# Side-chain swaps in a minibinder against a xylose isomerase-like TIM barrel protein

The starting design is an 80-residue minibinder modelled against a xylose isomerase-like TIM barrel domain-containing protein from a bioreactor metagenome.

Target sequence: MNAVQLKLTLGEFQGLTSVLAEKLRELLTNFSVHLTVENDQSIGKGSPDVLMAFIAEARKASLDIGLTFDTGNFVYIDIDPFVAANAMNEAVTYIHIKNVGYAAEGIVLSGLETGLVDMRRLLSCFPDSVPASIEYPCGGGEEATETMRADRNKLRSW

Starting binder sequence: RPIFAPYADNARLELRFNDDDDDSYLVEVDRDGRVSVYTPDDSPISDEIRARLERRAARIVRFFATHKSEALAELAKPSI

Structure prediction before any mutation:
């Protein structure tokens, strides 16, 4: 039984220093894992340009690192998720699925098919072999379980 | 595409494992060290498999606990 993925986010990234690269190499070597970094809701840590620059540095250092693509976070930083997918898809090995919409208080989580993102079309930008995880609450209690199962069945059918 | 549906929203670490039978597991470790294990089809997870996954996750958590550095702290955050 092998670990195939460990997901992290970029913190305050100042470039791939030799100290960071050494620590990542220890992690990757000791556990034989594929590390991913996820786009967060900040322009300095979650934009395609920053993430792809990190990937380029990791490749130069021969580190086995890819991206987790969060489908909803780009809306928070005014980046079109389809533009981001096109820029990043060759490095994406895991997907976090959430959709969002506009409300009076700002951007809020939405249902799978009721948000701003055409999720079926966005997911088609990635190979079917790339696994995904639902990363939004589906209400509470028994209703949440039923919604989660329905959304998973729908996603699997796409 | 394998689709995981985790219920925990407080994960500190998120790990994916495959076994030799092509079964896939999502493992989440929260801020309290609690481990949650998921399959893409909600199939039951045997006690033996759960224990192996928990031991593997614990080794990775221990790596972060024993290799505390500013560099690694920059990366280890849950995402929302």
């Amino acid at each position: 039984m092998n670990a195939v993925q460990l997901k992290l986010t970029l913190g305050e990234f100042q470039g791939l220093t030799s100290v960071l690269a050494e620590k990542l190499r220890e992690l990757l070597t000791n556990f034989s894992v594929h590390l991913t970094v996820e786009n967060d809701q900040s322009i300095g840590k979650g934009s395609p340009d920053v993430l792809m620059a990190f990937i380029a540095e990791a490749r130069k250092a021969s580190l086995d690192i890819g991206l987790t693509f969060d489908t909803g976070n780009f809306v928070y930083i005014d980046i079109d998720p389809f533009v981001a997918a096109n820029a990043m898809n060759e490095a994406v090995t895991y997907i976090h699925i959430k959709n969002v919409g506009y409300a009076a208080e700002g951007i809020v989580l939405s249902g799978l098919e009721t948000g701003l993102v055409d999720m079926r079309r966005l997911l088609s930008c990635f190979p079917d072999s790339v696994p995904a995880s639902i990363e939004y609450p589906c209400g509470g209690g028994e209703e949440a379980t039923e919604t989660m199962r329905a959304d998973r069945n729908k996603l699997r059918s796409w | 595409r394998p689709i995981f549906a985790p219920y925990a929203d407080n994960a500190r670490l998120e790990l994916r494992f495959n076994d030799d039978d092509d079964d896939s597991y999502l493992v989440e470790v929260d801020r309290d060290g609690r481990v949650s294990v998921y399959t893409p089809d909600d199939s039951p997870i045997s006690d033996e498999i759960r224990a192996r996954l928990e031991r593997r996750a614990a080794r990775i958590v221990r790596f972060f606990a024993t290799h505390k550095s500013e560099a690694l702290a920059e990366l280890a955050k849950p995402s929302i």

The binder's N-terminal loop runs along target Pro131 to Ile134, and its first strand pairs with the target strand spanning Asn2 to Lys7. Its two helices cover a nonpolar surface that includes target Leu8, Leu20, Leu24, Leu27 and Phe31.

Each trial is compared with the parent sequence, meaning the best design up to that point. All structures and binding effects here are computational estimates that only experiments could confirm.

## Trial 1: I60M

I60M leaves predicted binding about the same. In the binder's first helix, Ile60 rests against target Phe31; the longer methionine keeps that contact and also reaches target Leu6. Either nonpolar side chain seems to suit the site, and the swap is not kept.

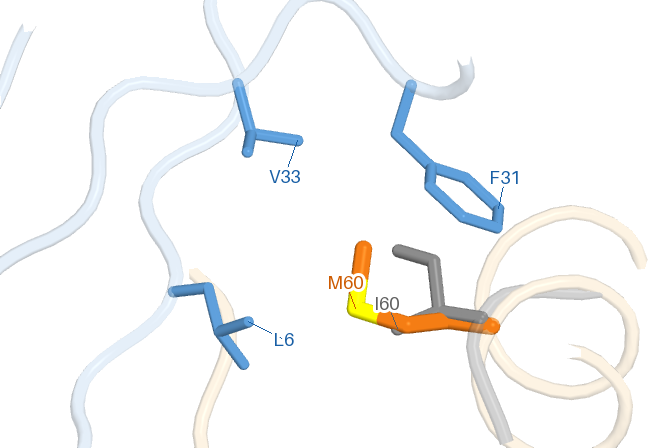
I60M beside target Leu6, Phe31 and Val33, with the old side chain in gray, the new one in orange and target residues in blue. These views use one predicted model apiece and draw its polar contacts as dashes; some don't hold up in repeat predictions, and the text doesn't count them.

## Trial 2: F63R

With F63R, the design is predicted to bind worse. Phe63, on the same binder helix, lies across target Glu26, Leu27 and Phe31, whereas arginine retains only Phe31. A flexible, charged side chain probably covers this largely nonpolar patch less well than a ring does. Phenylalanine stays.

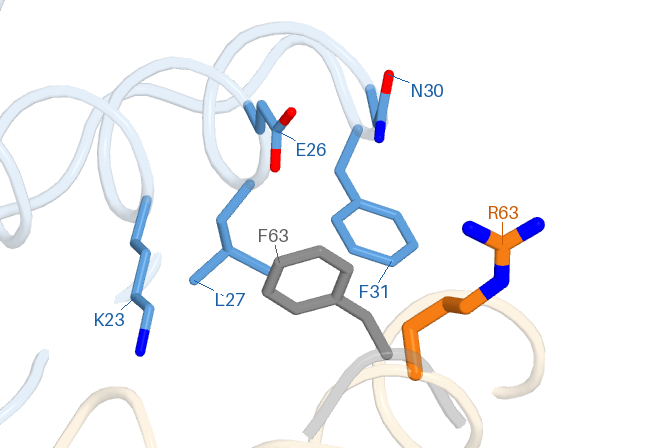
F63R with target Lys23, Glu26, Leu27, Asn30 and Phe31.

## Trial 3: R16Y and H67N

Together, R16Y and H67N are computed to be favorable. On the binder's first strand, Tyr16 keeps arginine's contacts with target Gln5, Tyr94 and Pro131 but gives up those with Val4. In a binder loop, His67 only grazes target Lys23 and Glu26, while Asn67 hydrogen-bonds to that lysine. The gain could come from the more rigid aromatic side chain, the new hydrogen bond or both. Both swaps enter the parent sequence.

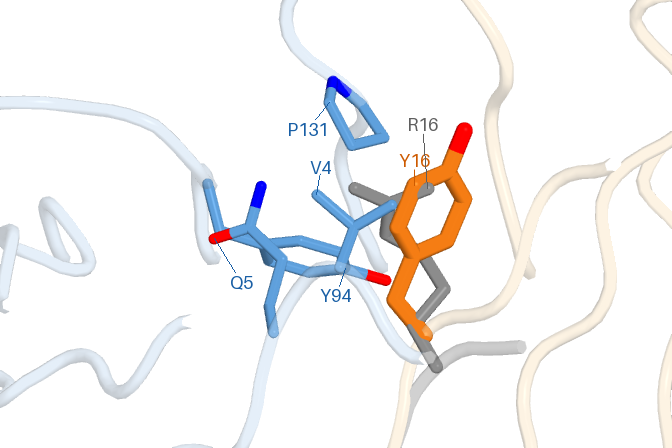
R16Y among target Val4, Gln5, Tyr94 and Pro131.

## Trial 4: D20E

D20E is computed to be neutral. Binder Asp20 sits in a loop without lasting target contact, and glutamate, one methylene longer, merely brushes target Asn2. The position appears peripheral, and the parent sequence is unchanged.

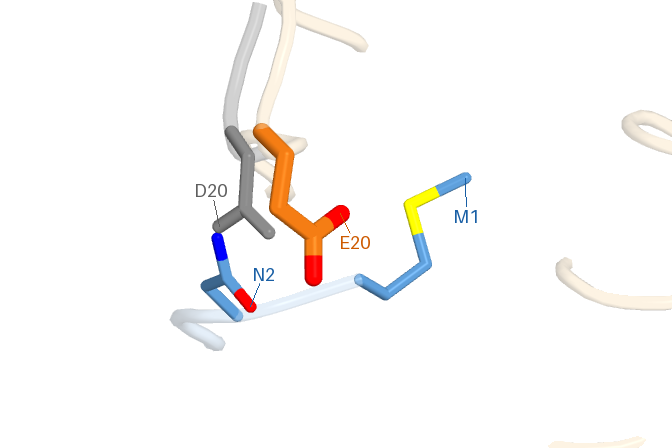
D20E near target Met1 and Asn2.

## Trial 5: L15F

By the model, the L15F variant is about as likely to bind as the parent sequence. Leucine and phenylalanine at this binder strand position both lean on target Leu6. The larger ring finds no additional partner, and leucine is retained.

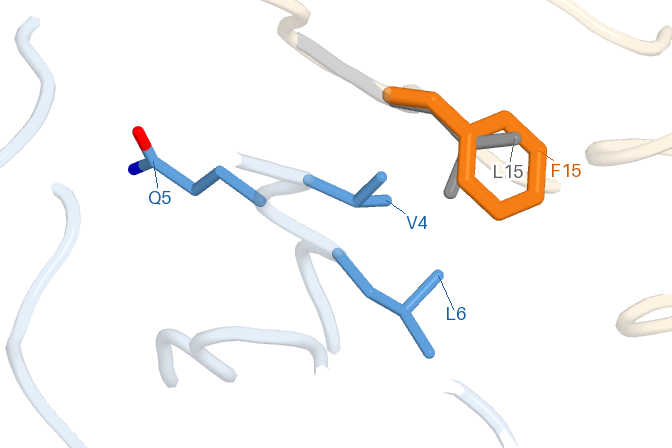
L15F alongside target Val4, Gln5 and Leu6.

## Trial 6: E74L and L75F

Combining E74L with L75F makes little difference to predicted binding. In the binder's second helix, Glu74 touches target Gly11, while Leu74 forms a backbone hydrogen bond there and reaches target Leu20 and Leu24. Binder Phe75 gains target Leu35 and Val37 but loses leucine's contacts with Leu10 and Leu20 and its backbone bond to Thr9. The gains and losses may cancel, and neither swap is carried forward.

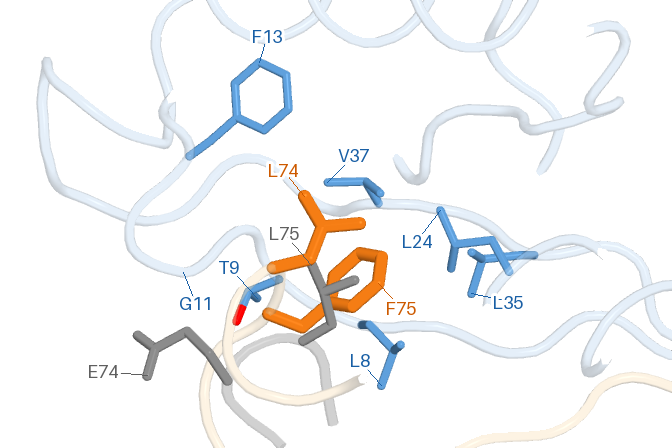
E74L and L75F with target Leu8, Thr9, Gly11, Leu24, Leu35 and Val37.

## Trial 7: D20E and F64I

The pair D20E and F64I is predicted to bind about as well as the parent sequence. Binder Glu20 now rests on target Asn2, where aspartate has no stable contact. In the binder's first helix, Phe64 meets target Leu6, Leu8 and Leu27, but isoleucine only skims Leu6. The contacts do not make clear why this loss is tolerated. Neither swap is adopted.

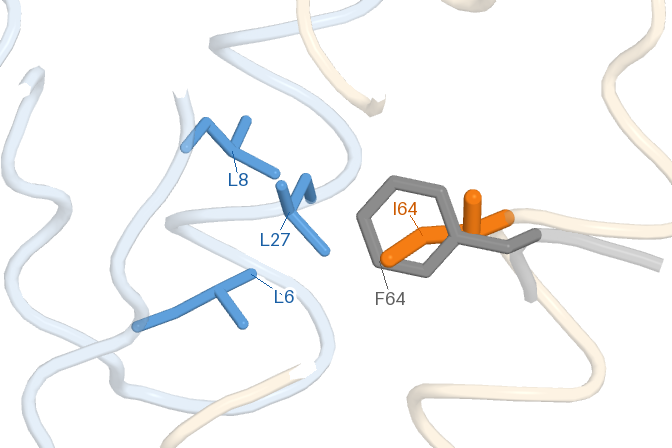
F64I facing target Leu6, Leu8 and Leu27.

## Trial 8: I49H

I49H is computed to be unfavorable. Ile49, in the binder's first helix, makes only glancing contact with target Met1, and histidine has no persistent partner. The binder's first strand also loses backbone hydrogen bonds to target Asn2 and Lys7, so the more polar ring may act indirectly, by disturbing the packing that positions this strand. Isoleucine remains.

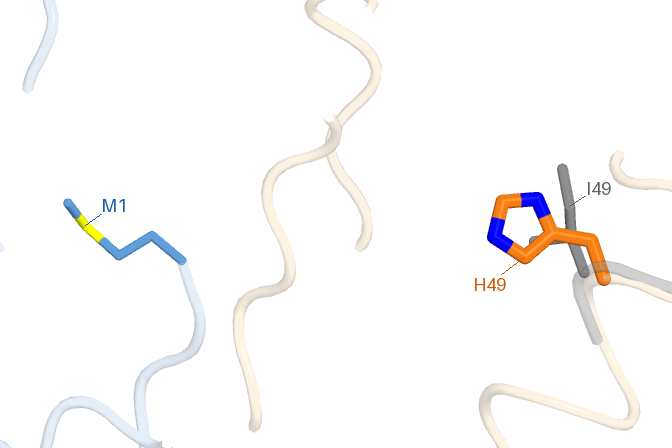
I49H near target Met1.

## Trial 9: L15I and F17L

A design carrying L15I and F17L is less likely to bind, by the model. In the parent sequence, strand residues Leu15 and Phe17 contact target Leu6 and Met1, respectively. Both replacements settle on target Val4 instead, and binder Tyr25 also loses target Met1. Narrower coverage of the target may explain the result, though the two swaps cannot be separated. Both are dropped.

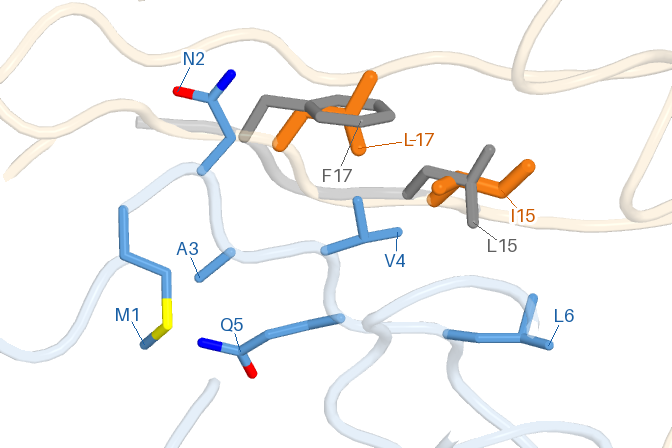
L15I and F17L along target Met1 to Leu6.

## Trial 10: R59S

Predicted binding is essentially unchanged by R59S. At this position in the binder's first helix, serine touches target Phe31 as arginine does, suggesting that neither length nor positive charge is needed. The parent sequence stands.

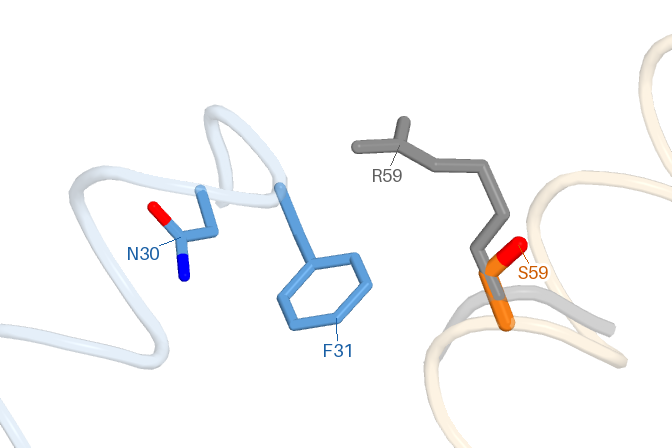
R59S next to target Asn30 and Phe31.

## Trial 11: F4P and P40L

With F4P and P40L, the design is predicted to bind far worse. Binder Phe4 forms backbone hydrogen bonds with target Ala132 and Ile134 and lies against Ser133, and proline loses all of this. In another binder loop, Leu40 keeps the backbone bond that Pro40 makes to target Arg152 and adds contact with Ser133.

The binder shifts on the target, and its Arg1 loses hydrogen bonds to the backbone of target Leu123, Phe126 and Pro127. Proline has no amide hydrogen to donate, which makes F4P a plausible cause, although P40L may contribute. Neither is kept.

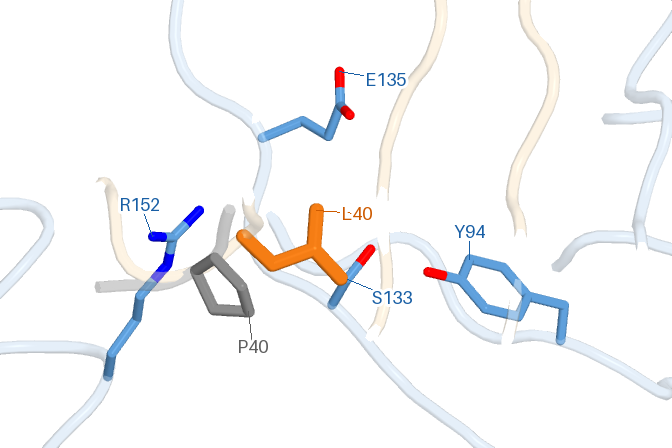
P40L with target Tyr94, Ser133, Glu135 and Arg152, the old binder superimposed on the new pose.

## Trial 12: E14V

E14V makes binding less likely, by the model. Valine preserves the binder strand's backbone bond and packing with target Lys7, but cannot make glutamate's hydrogen bond to target His96. That loss apparently outweighs any relief from removing a negative charge near target Glu135. Glutamate is retained.

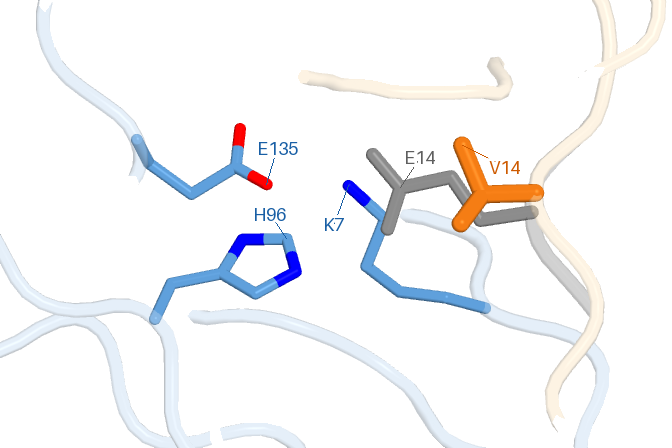
E14V with target Lys7, His96 and Glu135.

## Trial 13: I3R

The I3R swap is computed to be unfavorable. In the binder's N-terminal loop, Ile3 nestles against target Arg152, Leu155 and Arg156. Arginine keeps only Leu155, adding a hydrogen bond to its backbone, and binder Asp42 loses a salt bridge to target Arg149. Despite new salt bridges elsewhere, a positive side chain seems poorly suited to this arginine-rich helix. The swap is discarded.

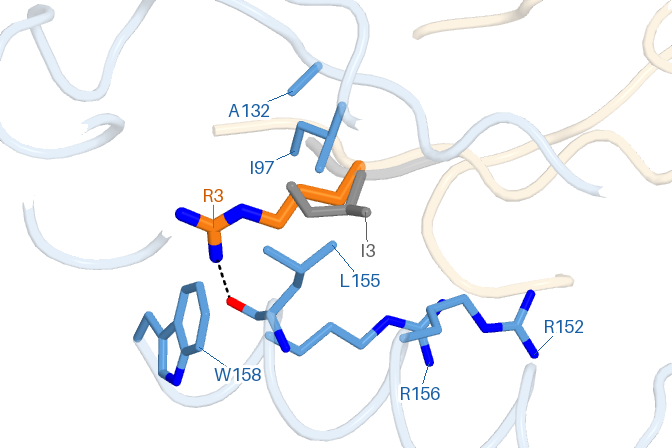
I3R among target Ala132, Arg152, Leu155, Arg156 and Trp158.

## Trial 14: L15W and I60F

The variant with L15W and I60F is predicted to bind worse. Binder Trp15 adds target Val4 to leucine's contact with Leu6, and binder Phe60 adds target Leu27 to isoleucine's contact with Phe31. These additions do not explain the decline; two bulkier side chains may crowd the interface. The parent sequence keeps neither.

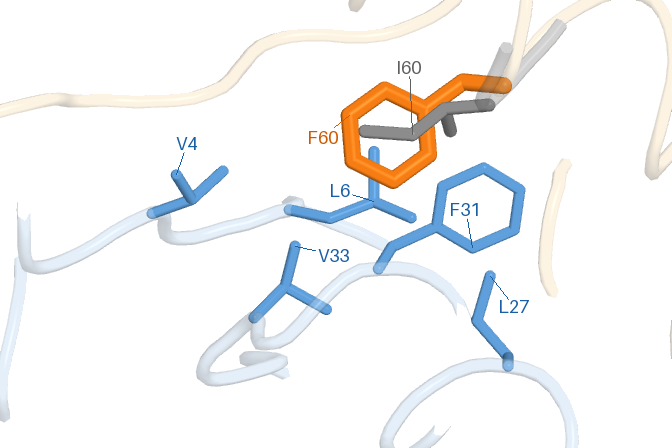
I60F with target Val4, Leu6, Leu27, Phe31 and Val33.

## Trial 15: F4Y and L72G

F4Y with L72G is computed to be strongly unfavorable. Binder Tyr4 keeps phenylalanine's contacts with target Ala132, Ser133 and Ile134. In the binder's second helix, Leu72 only grazes target Leu20, Lys23 and Leu24, and glycine is similarly marginal. Nearby, however, binder Leu75 loses target Leu10 and its backbone bond to Thr9. Glycine tends to destabilize helices and may loosen this one, but a cost from tyrosine cannot be excluded. Both swaps are set aside.

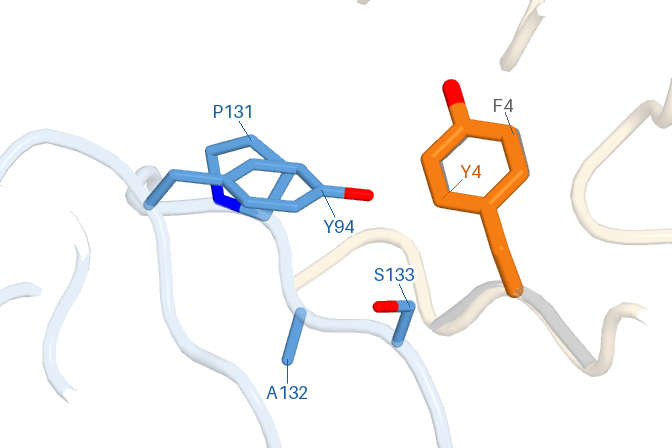
F4Y beside target Tyr94, Pro131, Ala132 and Ser133.

## Trial 16: A5I and A76D

With A5I and A76D, the design is predicted to bind better. In the binder's N-terminal loop, Ala5 contacts only target Met148, whereas isoleucine also reaches Arg149 and Arg152, whose methylene groups offer nonpolar surface. Position 76, in the binder's second helix, just brushes target Leu8 as either alanine or aspartate. Fuller packing by Ile5 is therefore a plausible explanation, though neither swap is tested alone. Both join the parent sequence.

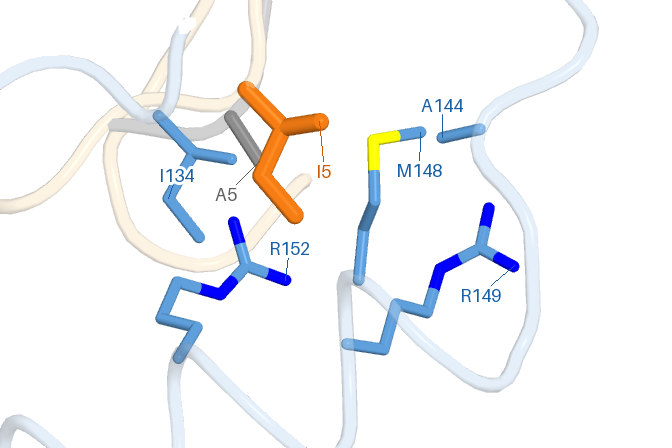
A5I with target Ile134, Ala144, Met148, Arg149 and Arg152.

## Trial 17: E14R and R56V

By the model, E14R and R56V together make the design less likely to bind. Binder Glu14 has a backbone bond and a salt bridge to target Lys7, plus a hydrogen bond to His96. Arginine loses these and places a positive charge beside the lysine. Arg56, in the binder's first helix, bonds to the backbone of target Met1, Phe31 and Ser32 and touches Val4, while valine holds no lasting contact. Either loss could account for the result, and neither swap is retained.

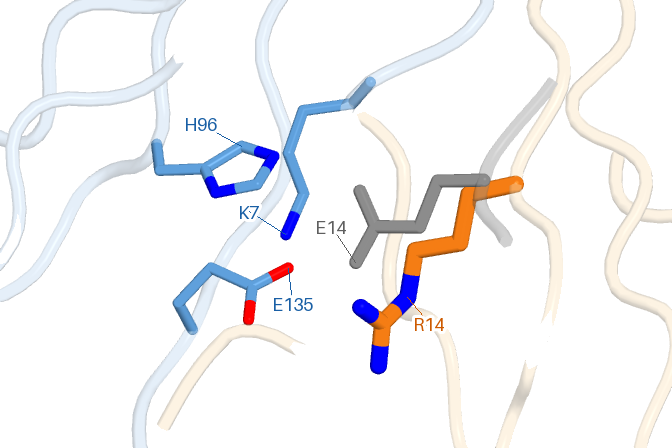
E14R near target Lys7, His96 and Glu135.

## Trial 18: N18V

N18V is computed to be favorable. Asn18, in the binder's first strand, pairs with the backbone of target Asn2 and Ala3 and also bonds to Ala3 through its side chain. Valine keeps only the backbone pairing with Ala3, so the local contacts do not explain the gain. Its branched side chain favors an extended conformation and may steady the strand. The swap is carried forward.

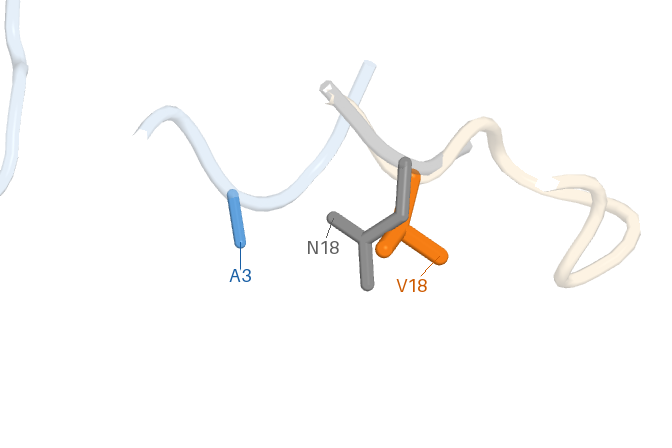
N18V opposite target Ala3.

## The resulting design

The best design overall carries A5I, R16Y, N18V, H67N and A76D. It is predicted to bind far better than the starting design, and its interface is modelled with confidence.

Final binder sequence: RPIFIPYADNARLELYFVDDDDDSYLVEVDRDGRVSVYTPDDSPISDEIRARLERRAARIVRFFATNKSEALAELDKPSI

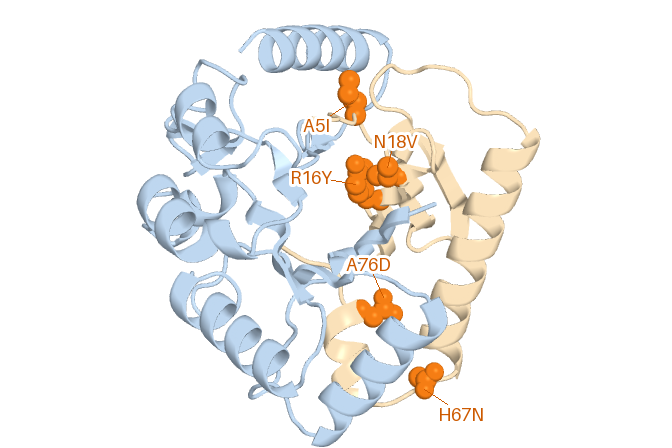
The final complex, with the target in pale blue, the binder in pale orange and side chains that differ from the start as orange spheres.

## What this target wants from a binder

The predictions favor a binder that pairs backbone to backbone with two target segments. Along target Ala132 to Ile134, binder Pro2 and Phe4 supply the pairing, while binder Arg1 bonds to the preceding target loop. Isoleucines at binder positions 3 and 5 suit the target helix bearing Met148, Arg149, Arg152 and Leu155, and binder Asp42 meets its positive charges.

Along target Ala3 to Lys7, the favored binder strand has glutamate at 14 for target Lys7 and His96, leucine or phenylalanine at 15, aromatic rings at 16 and 17, and valine at 18. Of the retained swaps, only N18V is shown to help on its own.

On the helical side, the predictions favor nonpolar cover: isoleucine or methionine at binder position 60, phenylalanine at 63 over target Leu27 and Phe31, and a large hydrophobic residue at binder position 75. Binder Asn67 offers a polar partner to target Lys23, and binder positions 20, 59 and 64 tolerate the swaps tried.

The single swaps argue against arginine at binder positions 3 or 63, valine at 14 and histidine at 49. With less certainty, the paired swaps caution against proline at 4, glycine at 72, a positive charge at 14, loss of Arg56 or Phe17, and enlarging 15 and 60 together. Across these trials, extra contact alone is an unreliable guide to better predicted binding.